User: The target is phosphatidylethanolamine/phosphatidyl-N-methylethanolamine N-methyltransferase from Betaproteobacteria.

Target sequence: MPPPDSRHGAGGSRAAQDLVVDSKALQGAGARDSWRTLSGATDRDRARAARDALADTFFAHFLRAPALVGGIVPSSRVLARAMSRHATGYDAIVELGAGGGSITRWLAADHPRAALTVIERSPEMARRLARAWPRAHVHHGCVHERAECLESLPARTVAVSSLPFRSLPADLAHATIAVIERFLLGHRGRSLVQYSYGLREPFAFGSTALAWRRAERVWRNVPPAIVWIAEQAVEGR

Starting nanobody, numbered sequentially along the chain: EVQLVESGGGVVQPGGSLRLSCVASRIIFRLDSAAWYRQTPGNQRDWLATIVIKDIISYADSVKGRFTVSRDNAKNTVYLQMNSLRPEDTALYYCRDLRNGYWGQGTLVTVSS

Structure prediction before any mutation:
Amino acid sequence: MPPPDSRHGAGGSRAAQDLVVDSKALQGAGARDSWRTLSGATDRDRARAARDALADTFFAHFLRAPALVGGIVPSSRVLARAMSRHATGYDAIVELGAGGGSITRWLAADHPRAALTVIERSPEMARRLARAWPRAHVHHGCVHERAECLESLPARTVAVSSLPFRSLPADLAHATIAVIERFLLGHRGRSLVQYSYGLREPFAFGSTALAWRRAERVWRNVPPAIVWIAEQAVEGR
Amino acid sequence: EVQLVESGGGVVQPGGSLRLSCVASRIIFRLDSAAWYRQTPGNQRDWLATIVIKDIISYADSVKGRFTVSRDNAKNTVYLQMNSLRPEDTALYYCRDLRNGYWGQGTLVTVSS
Repeated sequence: MPPPDSRHGAGGSRAAQDLVVDSKALQGAGARDSWRTLSGATDRDRARAARDALADTFFAHFLRAPALVGGIVPSSRVLARAMSRHATGYDAIVELGAGGGSITRWLAADHPRAALTVIERSPEMARRLARAWPRAHVHHGCVHERAECLESLPARTVAVSSLPFRSLPADLAHATIAVIERFLLGHRGRSLVQYSYGLREPFAFGSTALAWRRAERVWRNVPPAIVWIAEQAVEGR
Repeated sequence: EVQLVESGGGVVQPGGSLRLSCVASRIIFRLDSAAWYRQTPGNQRDWLATIVIKDIISYADSVKGRFTVSRDNAKNTVYLQMNSLRPEDTALYYCRDLRNGYWGQGTLVTVSS
């Protein structure tokens, strides 16, 4: 587990069996102190540079080989900001399929106190995301493999998804939807933010206890998009 | 190389039942998430059911209520229990591993009088 993966709770109450302080460490360990001495503005600069490089890398891969990035289309700034706006007021955010981080950057910037978890299928993109947002908990893998991760999140967690359900193979789409359903049904305070370009709901739930609502129309996106929110249905409705 | 091995296919009369099995050829490869498909000649494979970790299961409308997916972790095996079989269920049945996308060779099910 890399030390820079600031598991915010890392130093926290875990009494951190934390990194055994390499007490008495020699000059090699002093290098760790040197990094800390340089870390202030330099860490922010490195993270910003990593985010810029990630965006460039993802865009180049998308243009050459969309399949390499899982078919995820880069989100426009307007759409990404709209998605982030609907993640307000939660203790935690989990992003499903981050790609080049076009939405990730706004989630991190707009919700600095929320715990941010990112699930990304591409191992290369996952590594780059972890460098770009060191305080995020980045998991390499598919959403359907991460049911336990989602179950462990706080009760007031919002999932934010840019997954291309219409393009996924049927087994992956249904597996992913089933895991999302379990997440949403696990606590009433949970929701899913997903966009679509079509007029219909992003996908159908198997459970009648879950419902979609349109949260916002994003007209300044090409093509125009709709931001949808799914949550447990209100009783009697 | 990992291969998925389906078994349990055969000939059965309408209304009958069969249980298909799917296991990975290599013991260290966990079959945690799997899907069942079927294919008739000249057509694409049709998705039937998916089981993922924590036994989260989905079914296609065409088989819901008649087919049941299950898993035996001790045997590293995923099952498809097919009940109330119809002639339209005659097909080559495939298992797919969701993590890596491996396919098996298929097992033939024939429903005929």

Expert: Every structure and binding outcome discussed here is computed, not measured.

User: The first trial is I56R, in the binder's CDR2. What does it do?

Expert: I56 rests against A178, V179 and R182 on a target helix. Arginine here is predicted to be strongly deleterious, and the variant has no reliable docked position. The likely problem is that a long, positive side chain replaces a compact, nonpolar one on a largely hydrophobic patch, beside the target's own positive R182.

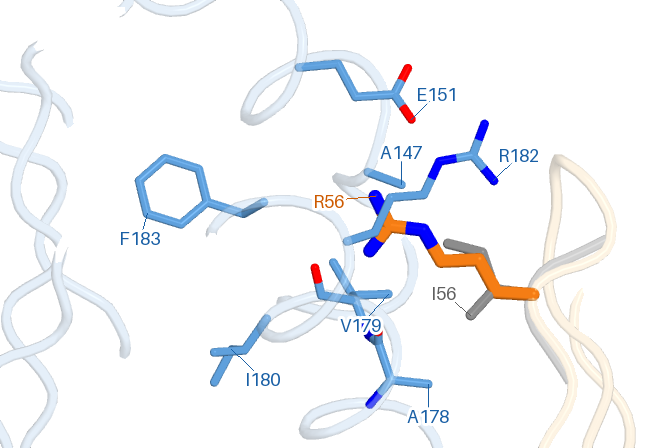
I56R overlaid on the earlier pose near target A178, V179 and R182, with the old side chain gray, the new one orange and target residues blue. Throughout, dashed lines are the polar contacts of just the one model drawn; the text goes by what most predictions agree on, which may be fewer bonds.

User: What about the opposite charge, I56E?

Expert: This replaces the same isoleucine contacts with target A178, V179 and R182. The predicted effect is strongly negative, again without a dependable pose. Glutamate could in principle pair with R182, but with both charges faring badly, the position seems to need nonpolar contact. I56 stays.

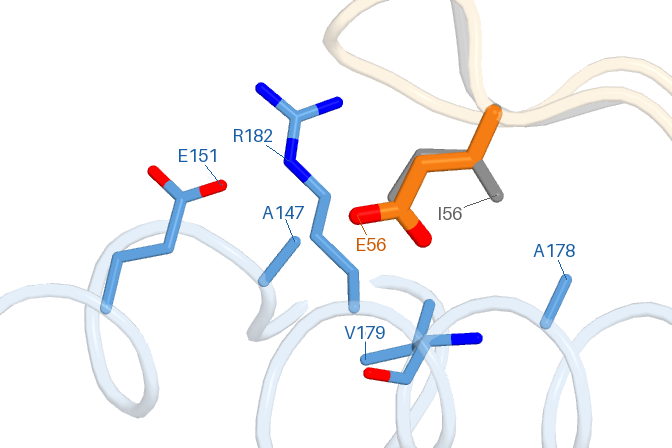
I56E overlaid on the earlier pose near target A178, V179 and R182.

User: How does L98Y, in CDR3, compare with the incumbent?

Expert: The binder's L98 nestles among target H144, D171 and L172. Tyrosine is predicted to impair binding severely. The complex is too uncertain to assign new contacts, but a rigid ring with a hydroxyl at its tip may simply be too large for the space leucine fills.

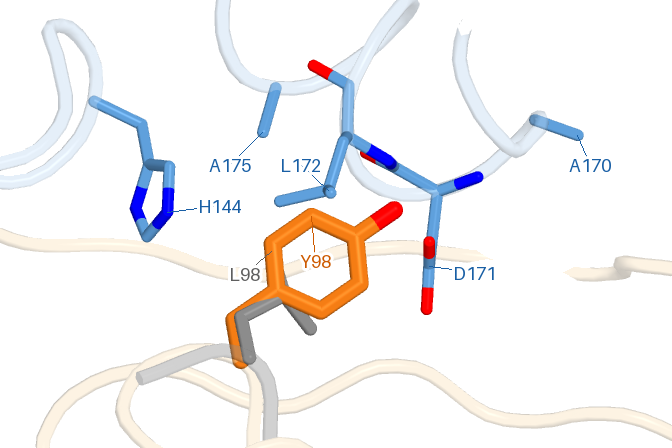
L98Y overlaid on the earlier pose near target H144, D171 and L172.

User: And S33A, in CDR1?

Expert: The binder's S33 only grazes target H144. Removing its hydroxyl is predicted to diminish binding sharply, and no convincing pose emerges. So faint a contact does not explain the size of the loss. The hydroxyl might support the loop's shape or a polar interaction that the starting model misses.

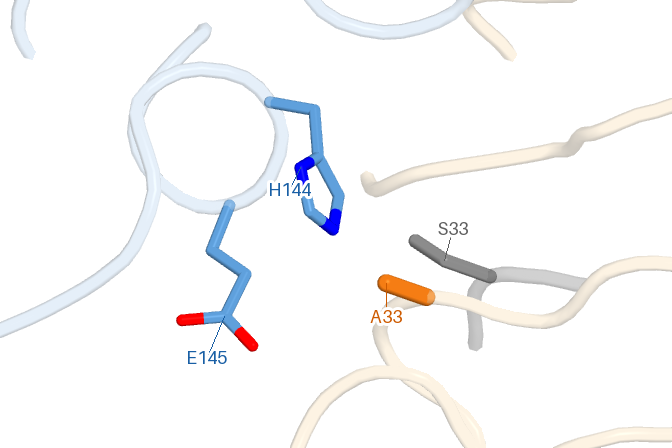
S33A beside target H144 and E145.

User: What happens with K54D, in CDR2?

Expert: The binder's K54 lies against target E148 and R182, with a backbone hydrogen bond to R182. The mutation is predicted to be highly deleterious, leaving the binder's placement unresolved. Aspartate shortens the side chain and reverses its charge near the acidic E148, so lost reach and repulsion are both plausible causes.

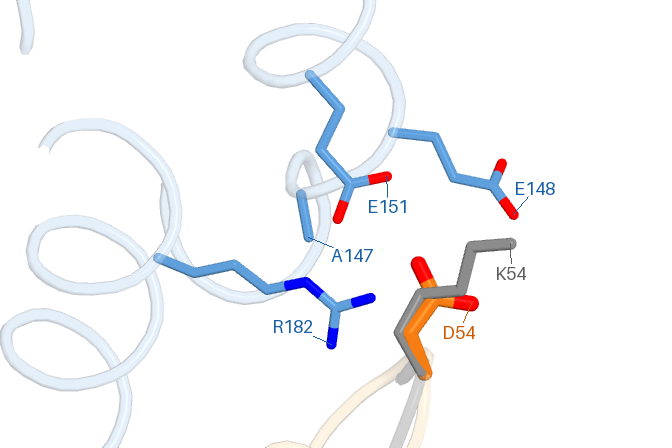
K54D overlaid on the earlier pose near target E148, E151 and R182.

User: The next trial is L98I. How does it fare?

Expert: The incumbent still has leucine here, touching target H144, D171 and L172. Isoleucine is predicted to improve binding, and this variant becomes the incumbent. I98 keeps the contacts with D171 and L172, though H144 drops out in this model. No new contact accounts for the gain. Isoleucine has leucine's size but branches closer to the backbone, which may fit the site better or steady the loop without tyrosine's bulk.

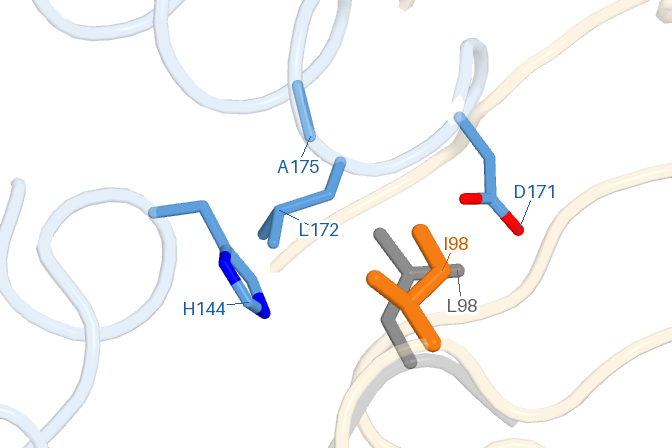
L98I among target H144, D171, L172 and A175.

User: What does V52T do in CDR2?

Expert: The binder's V52 sits against target H144 and A175. The predicted effect is negative and large, with no trustworthy arrangement of the two chains. Threonine has nearly valine's shape, but swaps a methyl for a hydroxyl. That points to polarity as the cause: burying a hydroxyl is costly unless it finds a hydrogen-bond partner.

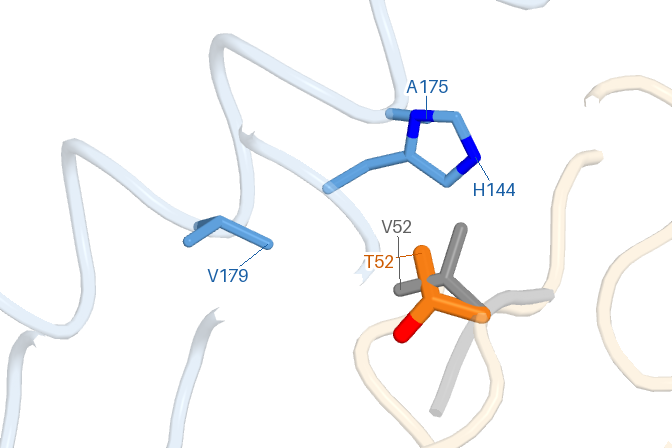
V52T overlaid on the earlier pose near target H144, A175 and V179.

User: And T50N, in the same loop?

Expert: The binder's T50 leans on target A175. Asparagine is predicted to boost binding substantially, so the incumbent now carries T50N+L98I. N50 contacts target D171 and hydrogen-bonds to its backbone, joining the binder's A35, Y37, W47, R96 and I98 around that residue. Meanwhile, binder V52 loses touch with A175, and I56 with V179. The amide probably reaches a backbone partner that the shorter threonine cannot, and that bond appears to outweigh the lost nonpolar contacts.

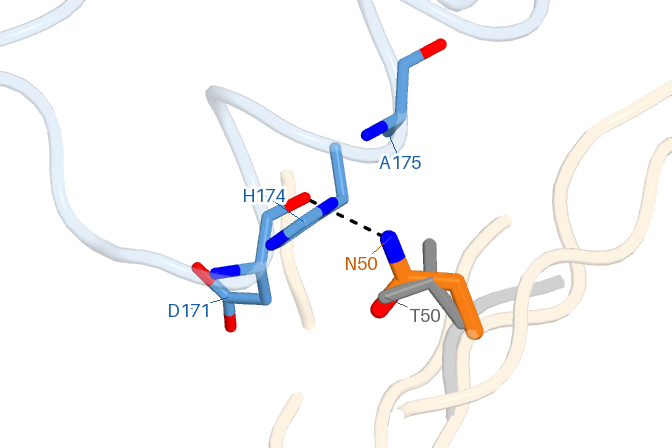
T50N beside target D171, H174 and A175.

User: What is the prediction for K54L?

Expert: In the current incumbent, K54 lies along target E148 and forms a salt bridge with it. Leucine is predicted to impair binding heavily, and the model cannot place the binder with any certainty. Leucine brings no negative charge, so repulsion alone cannot explain both this result and K54D. Both remove a long, flexible, positive side chain, which seems to suit this polar part of the target.

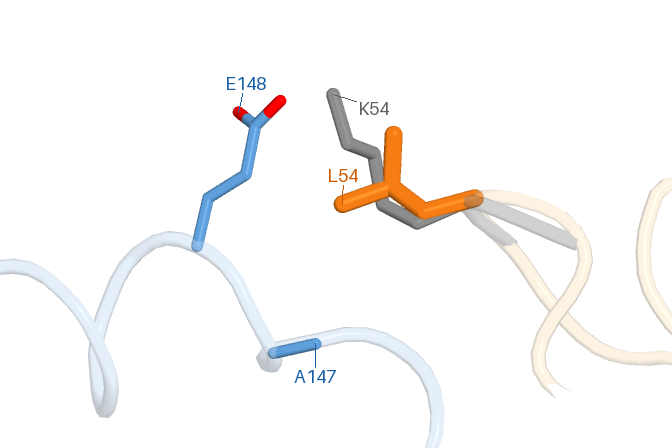
K54L overlaid on the earlier pose near target A147 and E148.

User: How about its neighbor, with I53P?

Expert: The binder's I53 touches E145, in a target loop. Proline is predicted to be beneficial, and it joins the incumbent. P53 keeps that contact, while the surroundings rearrange. Binder S33 now meets E145 and hydrogen-bonds to it, at the price of bringing the binder's acidic D32 close to the same glutamate. K54 also loses its salt bridge with target E148, so that particular pairing is evidently dispensable. Proline restricts the backbone and may hold CDR2 in a shape that lets CDR1 approach E145.

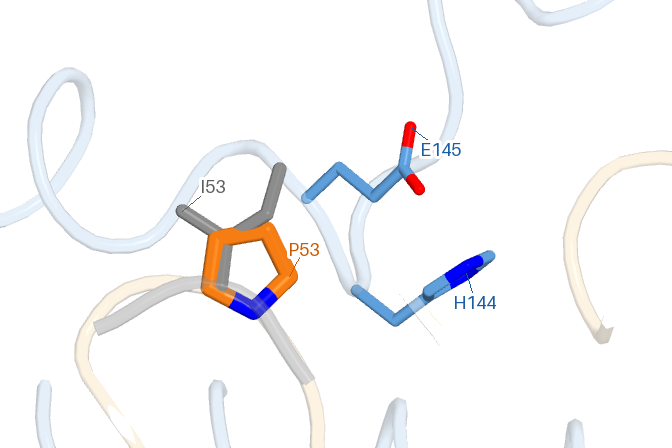
I53P near target H144 and E145, with the old binder overlaid on the new pose.

User: What if N50T restores the original threonine in this background?

Expert: N50 touches target D171 and hydrogen-bonds to its backbone. The reversal is predicted to diminish binding, so asparagine stays. T50 contacts both D171 and A175 but makes no such bond. The comparison now runs the same way in two backgrounds, supporting the inference that the hydrogen bond is worth more than the contact with A175.

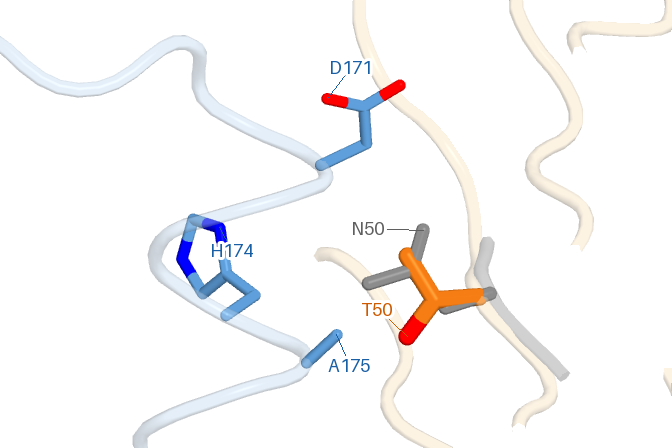
N50T beside target D171, H174 and A175.

User: Moving to CDR3, what does R99K do?

Expert: The binder's R99 rests against target E145 and forms a salt bridge with it. Lysine is predicted to be neutral, and the incumbent keeps arginine. The pose shifts, but K99 retains both the contact and the salt bridge, and adds a backbone hydrogen bond with target R121 for no net gain. Either long, positive side chain seems able to serve E145.

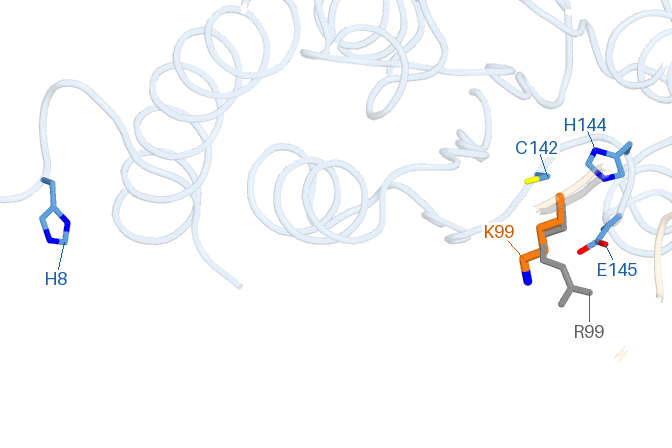
R99K near target C142, H144 and E145.

User: And R30H, in CDR1?

Expert: The binder's R30 has no consistent contact with the target. The predicted effect is negligible, and the mutation is not carried forward. Histidine finds no lasting partner either, which probably explains why the change in shape and charge matters so little.

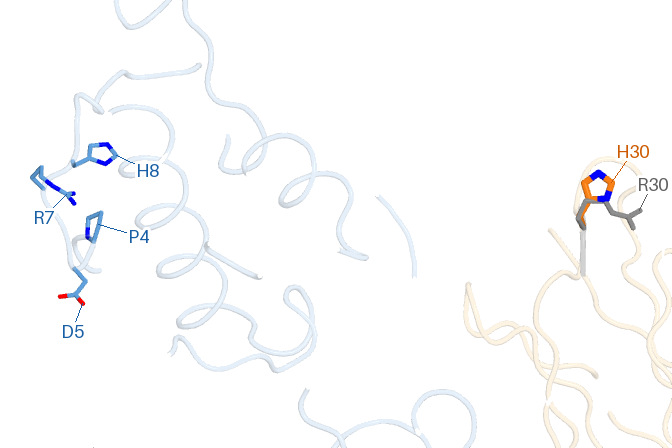
R30H with target P4, D5, R7 and H8.

User: How does R99I turn out?

Expert: This replaces the arginine that pairs with target E145. Binding is predicted to diminish greatly, so R99 stays. The pose moves, and I99 merely brushes target H144. Binder S33 loses its contact and hydrogen bond with E145 too, and relieving the unfavorable closeness of binder D32 to E145 does not compensate. Since lysine is tolerated, a positive charge with enough reach likely anchors this side of the interface.

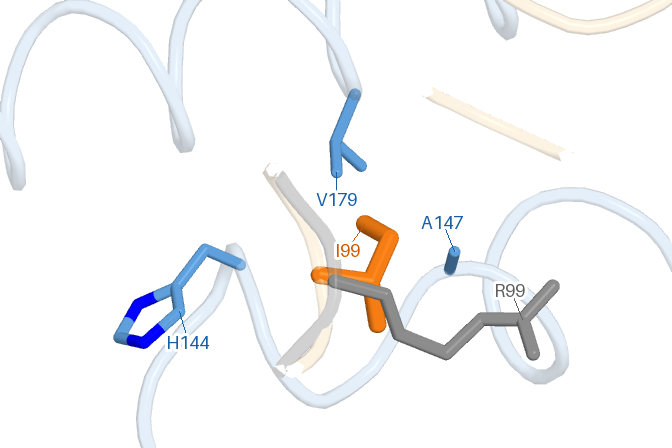
R99I near target H144, A147 and V179, with the old binder overlaid on the new pose.

User: What about I28S, in CDR1?

Expert: The binder's I28 does not engage the target in any stable way. Serine is predicted to be neutral, leaving the incumbent unchanged. The pose shifts, but S28 also stays clear of the target, suggesting that the interface does not depend on a hydrophobic side chain here.

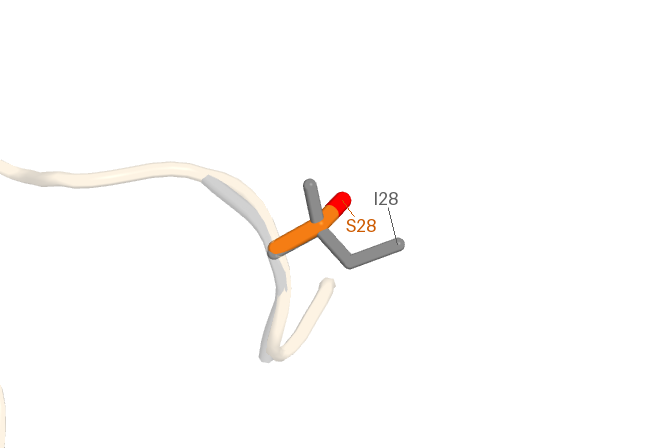
I28S, with the old binder overlaid on the new pose and no target residue close enough to draw.

User: And R26K, in the same loop?

Expert: The binder's R26 makes no persistent contact with the target. Lysine is predicted to leave binding essentially unchanged and is not adopted. K26 likewise has no target partner, and a swap that preserves charge away from the interface would be expected to do little.

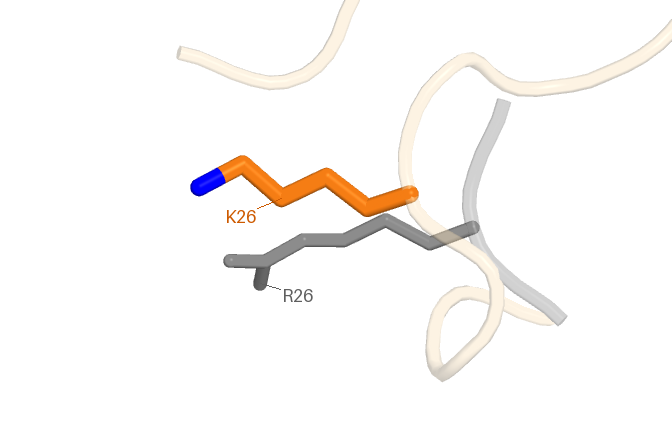
R26K, with no target residue close enough to draw.

User: Which design comes out best overall, and what does this target want from a binder?

Expert: The best is T50N+I53P+L98I, which has a confidently modelled interface and is predicted to bind far better than the starting nanobody.

Final sequence: EVQLVESGGGVVQPGGSLRLSCVASRIIFRLDSAAWYRQTPGNQRDWLANIVPKDIISYADSVKGRFTVSRDNAKNTVYLQMNSLRPEDTALYYCRDIRNGYWGQGTLVTVSS

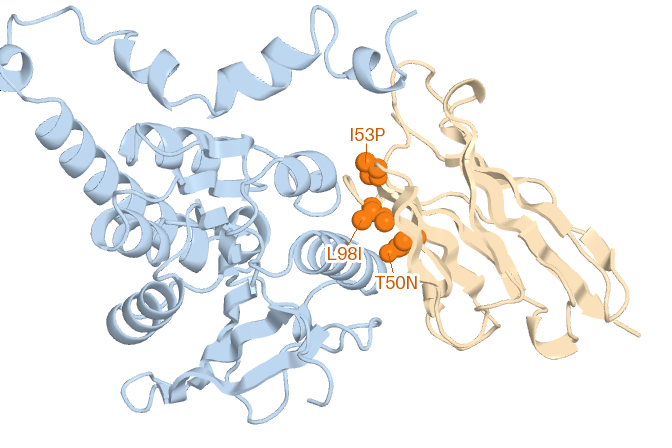
The whole final complex, with the target pale blue, the binder pale orange and the side chains that differ from the start as orange spheres.

The predictions favor a binder that closely surrounds target D171. Binder Y37 hydrogen-bonds to it, R96 forms a salt bridge, and A35 and W47 add close contact, although no trial tests those positions. Asparagine is preferred over threonine at binder position 50, apparently for its bond to the D171 backbone. Position 98 favors an aliphatic side chain, ideally isoleucine, which in the final model meets target H144, D171 and L172.

At target H144 and E145, the predictions favor a long, positive residue at binder position 99, serine at 33 to hydrogen-bond with both, proline at 53 and nonpolar valine at 52. Along the target helix, isoleucine at binder position 56 suits A178 and R182. Lysine is the best residue tried at 54, although it ends up against target A147 and near the like-charged R182, so the final contacts do not fully explain that preference.

The changes to avoid, by these predictions, are charge at 56, a hydroxyl at 52, a bulky ring at 98, aspartate or leucine at 54, and loss of the hydroxyl at 33 or the positive charge at 99. Binder positions 26, 28 and 30 tolerate the mutations tried but offer no predicted gain in binding.